The starting design is a 94-residue minibinder that lies against a bacterial YbhB/YbcL family Raf kinase inhibitor-like protein, holding it with a helix, a loop and a strand.

Target: MPRNFTPDGRNLSPPITWSDLPEGTREIAVVCSDFGAGNPPPWVHWIIYSIPATANGLPEGLPILSETAMPTELASAIQGLNGWRRPYYRGPAPPVGTPHIYHFTVYALDEPLGLGPGLDREDLLRAMDGHVIGQGDIVPIYERFGN

Starting binder: DLIKYLEETYNEVLDAIKDKLYTLDELLAIIADVLEKLDGKKYSKKEAKEKSEAMLNFLFFGYNHVGRGGKKLGKQRLIRYNVDTDKYKITEVN

Every structure and effect on binding here is a plausible estimate from a predictive model, and nothing has been measured.

The binder's third helix sets F61 among target M1, P2, F5, P14 and F104. The following loop runs along target T17 to D20, tucking binder N64 and V66 against target V106. The binder's first strand then pairs with target I141 to F145 through the backbones of I79 and Y81. Each candidate makes replacements in the best binder so far, called the parent sequence.

The first candidate, D39→E with R77→P, is predicted to bind on par with the parent sequence, which stays. Position 39, in the second helix, has no steady target contact, and strand position 77 only grazes target I141 with either residue.

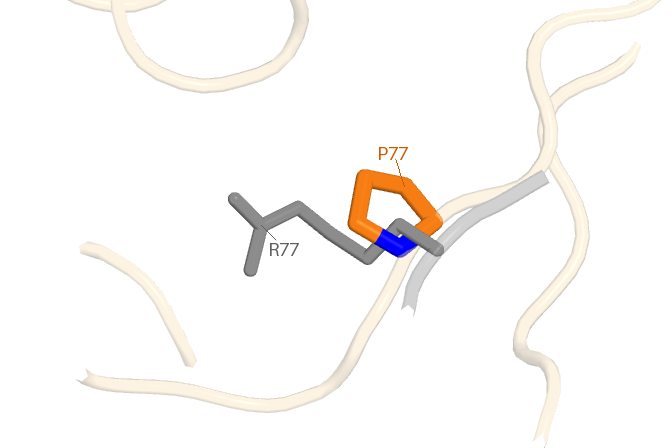
R77→P, with the old side chain gray and the new one orange; target residues, blue in these close-ups, are too distant to appear here. Each close-up shows one of several predicted models, with close polar atoms joined by dashes; the text counts only contacts that most of the models share.

Adding F61→Y and I79→L should make binding far weaker, and the pair is dropped. Binder F61 sits in a largely hydrophobic patch and I79 rests on target Y142, but the candidate cannot be placed reliably on the target, leaving no new contacts to interpret.

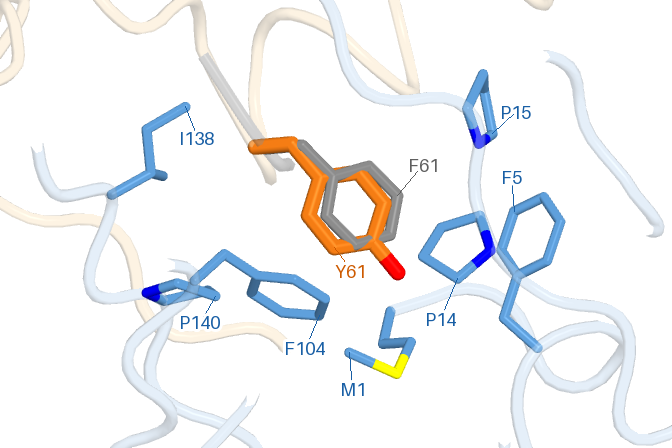
F61→Y among target M1, F5, P14 and F104.

The predicted outcome for Y63→N is a gain, and it enters the parent sequence. In the binder's loop, tyrosine merely leans on target T17. Asparagine hydrogen-bonds to target T17, S19 and the backbone of W18, while binder F61 gains contact with target I16. A compact amide that both donates and accepts hydrogen bonds probably suits this polar edge better than a ring.

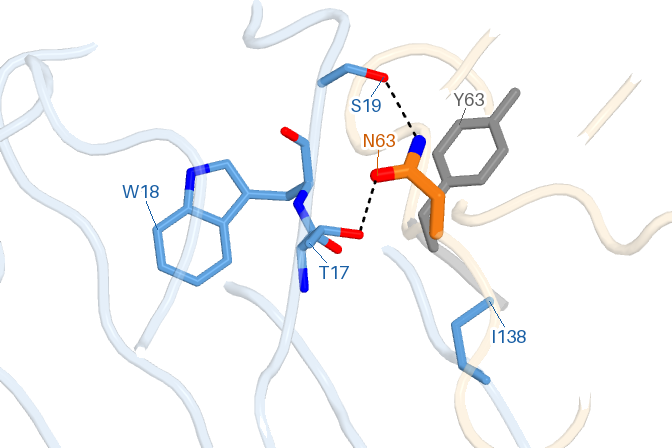
Y63→N beside target T17, W18 and S19.

With N63→Y and V83→M, the modelled binder appears to bind less tightly, so neither is kept. Binder M83, just past the strand, adds packing against target F145 to that against R144. Tyrosine gives up the hydrogen bonds of binder N63, the likelier cause given the previous candidate.

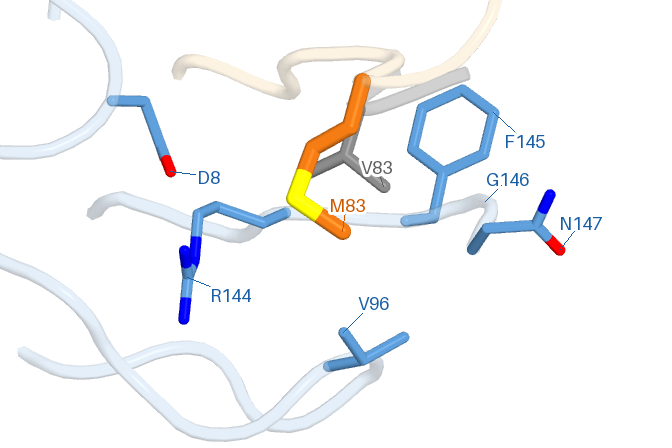
V83→M near target R144, F145 and G146.

R80→K is predicted to bind about as well as the parent sequence and is not adopted. On the binder's strand, lysine lies against target E143 and F145 but lacks arginine's salt bridge to E143. That bridge seems dispensable, at least while a long, positive side chain remains.

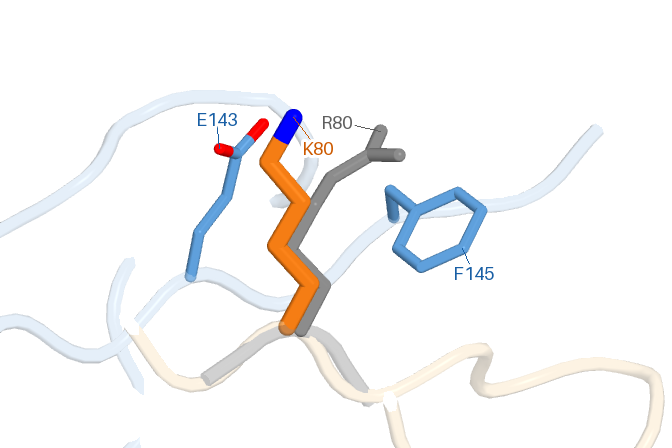
R80→K with target E143 and F145.

Adding F61→Y alone should make binding no different, so F61 stays. Tyrosine loses target M1 but keeps F5, P14, I16 and F104, suggesting that the patch tolerates a hydroxyl. This casts suspicion on I79→L, or the combination, in the earlier pair, although that parent sequence lacked N63.

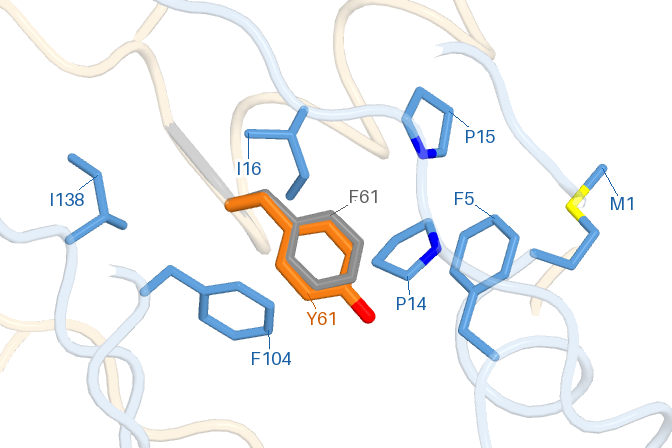
F61→Y among target F5, P14, I16 and F104.

For F61→Y with L78→V, the computed outcome is a loss, and both are dropped. The tyrosine now keeps target M1 and loses I16, while the shorter strand residue still touches target I141. Since F61→Y alone is neutral, valine or the combination is probably responsible, though the contacts hardly show why.

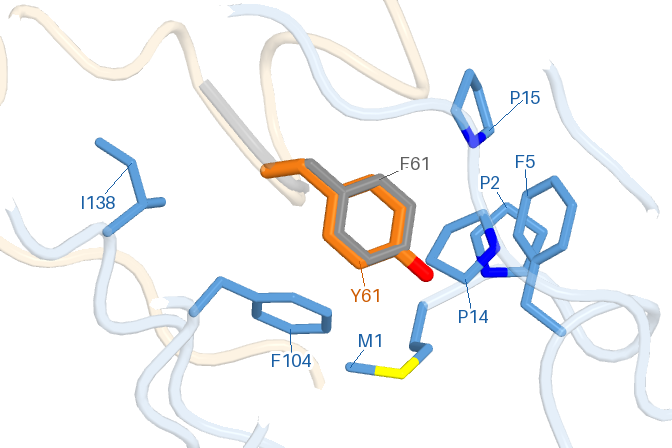
F61→Y with target M1, P2, F5, P14 and F104.

With Y10→K and I79→F, the binder is predicted to bind more tightly, and both are carried forward. Position 10, in the first helix, makes no steady target contact either way. Binder F79 keeps the backbone bonds to target I141 and E143 but loses isoleucine's contact with Y142. The contacts do not explain the gain, and neither replacement can be credited alone.

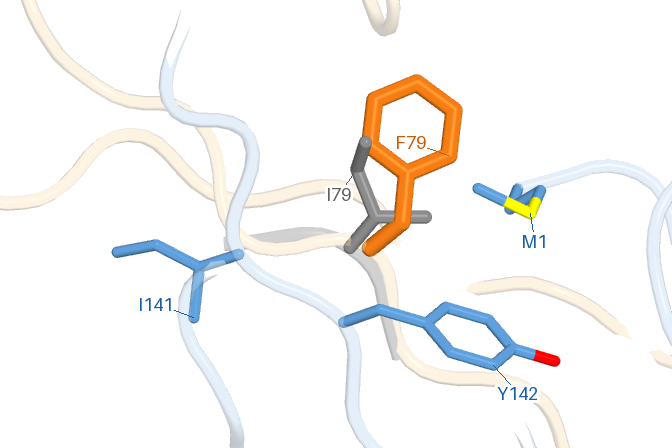
I79→F near target M1, I141 and Y142.

H65→S with F79→M is expected to bind far more loosely than the parent sequence, which stands. In the loop, histidine hydrogen-bonds to target S19 and D20, but serine only to D20, and binder G62 and N63 lose or rearrange their contacts with target T17. Methionine gains target M1, P2 and Y142. The disturbed loop may outweigh that added packing.

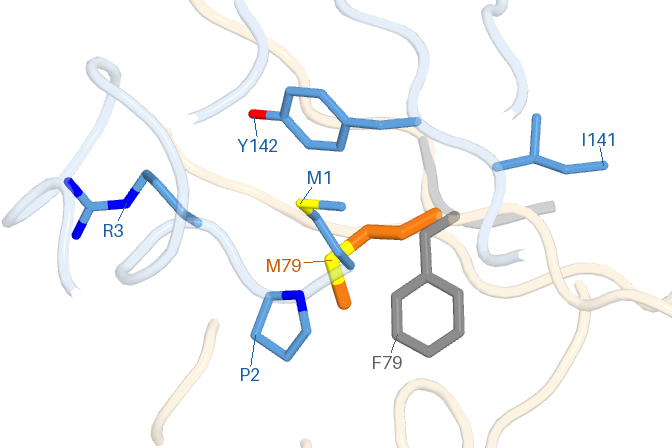
F79→M near target M1, P2 and Y142.

Adding K72→I and Y81→I should weaken binding greatly, and both are discarded. Binder K72 is a loop residue without steady target contact, whereas Y81 lies against target R3, D8 and Y142. Losing that ring is the more plausible cause, but this candidate yields no trustworthy complex to inspect.

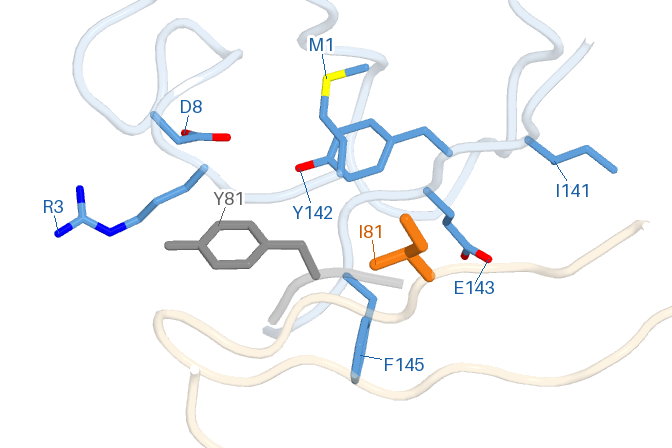
Y81→I, laid onto the parent sequence's pose, with target R3, D8 and Y142.

The predicted outcome for N64→Y with D84→L is a large loss, leaving the parent sequence unchanged. Binder N64 hydrogen-bonds to the backbones of target F104 and G136; tyrosine packs in the same area without those bonds. Leucine likewise trades a hydrogen bond to target N147 for contact with G146. Bulk appears a poor substitute for these polar loop contacts.

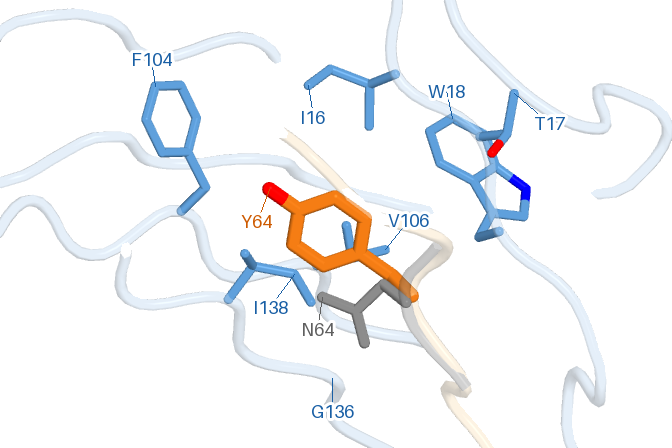
N64→Y among target W18, F104, V106 and G136.

With L28→K and R77→V, the modelled binder appears to bind more tightly, and both join the parent sequence. Position 28, in the second helix, has no steady target contact before or after. Valine forms backbone hydrogen bonding with target I141, which arginine only brushes, and binder F60, L78 and Y88 gain contacts too. Valine's preference for strands may extend the pairing, though its effect is not isolated.

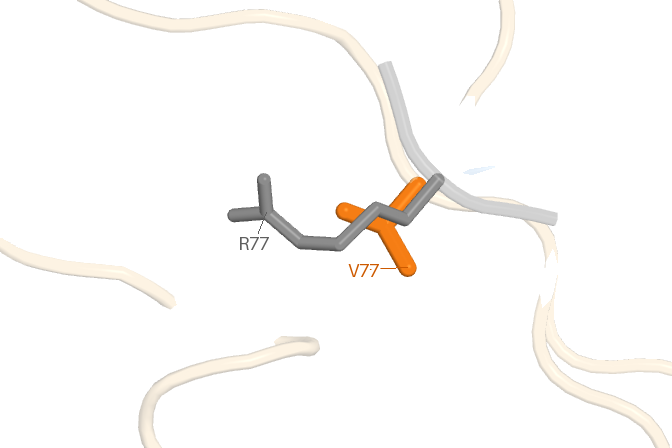
R77→V, with no target residue near enough to draw.

R80→P is predicted to bind far more loosely than the parent sequence and is rejected. Proline still touches target F145 but loses E143, and neighbouring binder F79 loses its backbone bonds to target I141 and E143. Because lysine gives up the salt bridge at no evident cost, distortion of the strand by proline's ring is the likelier explanation.

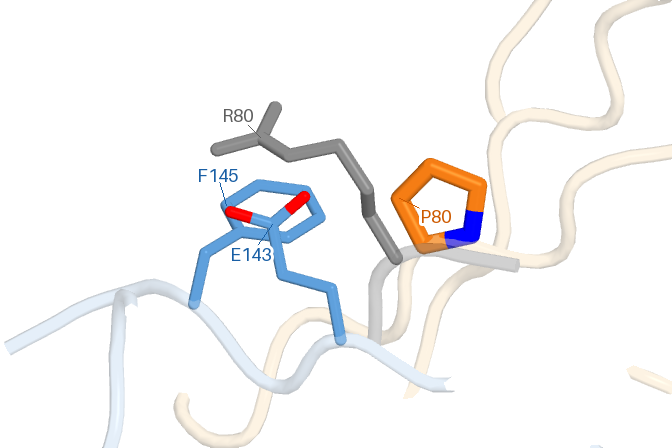
R80→P with target E143 and F145.

Adding H65→S and Q76→Y should make binding weaker, so neither stays. Serine again loses the bond to target S19, and binder R68 loses its salt bridge to target D20. Just before the strand, tyrosine touches target V139 but lacks glutamine's bond to that residue's backbone and its contact with I141. Either replacement could contribute.

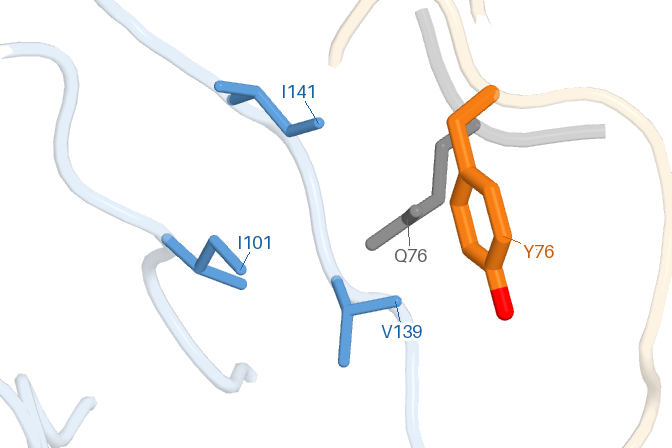
Q76→Y near target I101, V139 and I141.

For N63→Y with F79→I, the computed outcome is a large loss, and these reversions are dropped. Tyrosine again forfeits hydrogen bonds along target T17 to S19. Isoleucine returns to target Y142, giving up the contacts with target M1 and P2 that phenylalanine makes in this parent sequence.

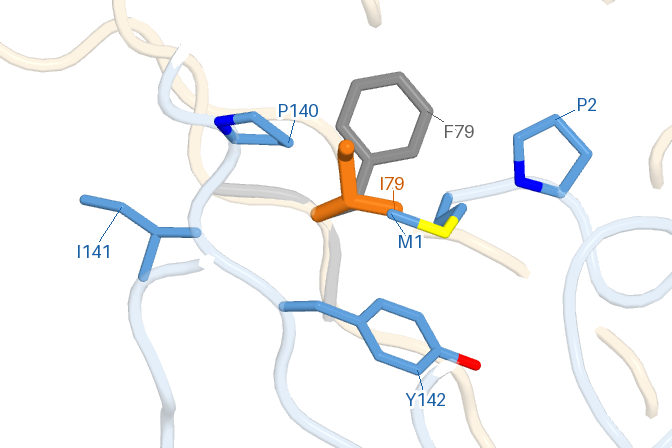
F79→I near target M1, P2 and Y142.

With V66→F and V77→M, the binder is predicted to bind far less tightly, and neither is kept. Methionine preserves the backbone pairing with target I141. Phenylalanine reaches further, to target W18, D20, P22 and A108, but binder N64 loses its bond to target G136 and binder R68 its bridge to target D20. The larger ring may push the loop out of place.

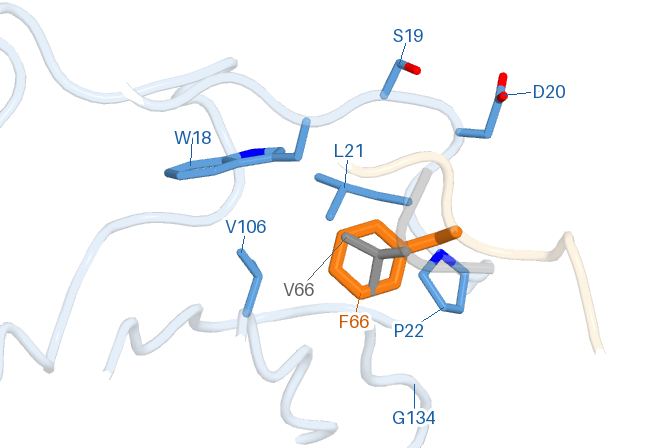
V66→F among target W18, D20, L21, P22 and V106.

The best design carries Y10→K, L28→K, Y63→N, R77→V and I79→F, and is predicted to bind far better than the start.

Final binder: DLIKYLEETKNEVLDAIKDKLYTLDELKAIIADVLEKLDGKKYSKKEAKEKSEAMLNFLFFGNNHVGRGGKKLGKQVLFRYNVDTDKYKITEVN

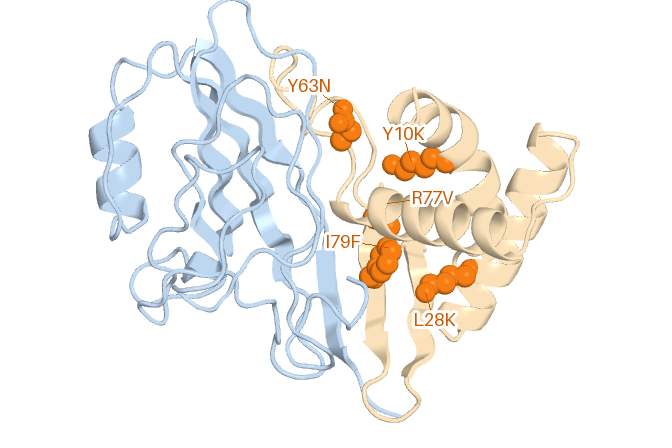
The final complex, with the target pale blue, the binder pale orange and side chains that differ from the start as orange spheres.

The predictions favor a binder that satisfies this target's backbone along T17 to D20 and I141 to F145. In the binder's loop, the clearest preference is asparagine at 63. Paired replacements also suggest keeping hydrogen-bonding side chains at 64, 65, 76 and 84, and a small hydrophobic one at 66. Along the binder's strand, they favor valine at 77, leucine at 78 and aromatic rings at 79 and 81, again on evidence from pairs. Binder position 80 accepts arginine or lysine, and helix position 61 accepts phenylalanine or, as a lone change, tyrosine. The predictions argue against proline in the middle of the paired strand, and against bulky loop residues that add packing at the expense of hydrogen bonds.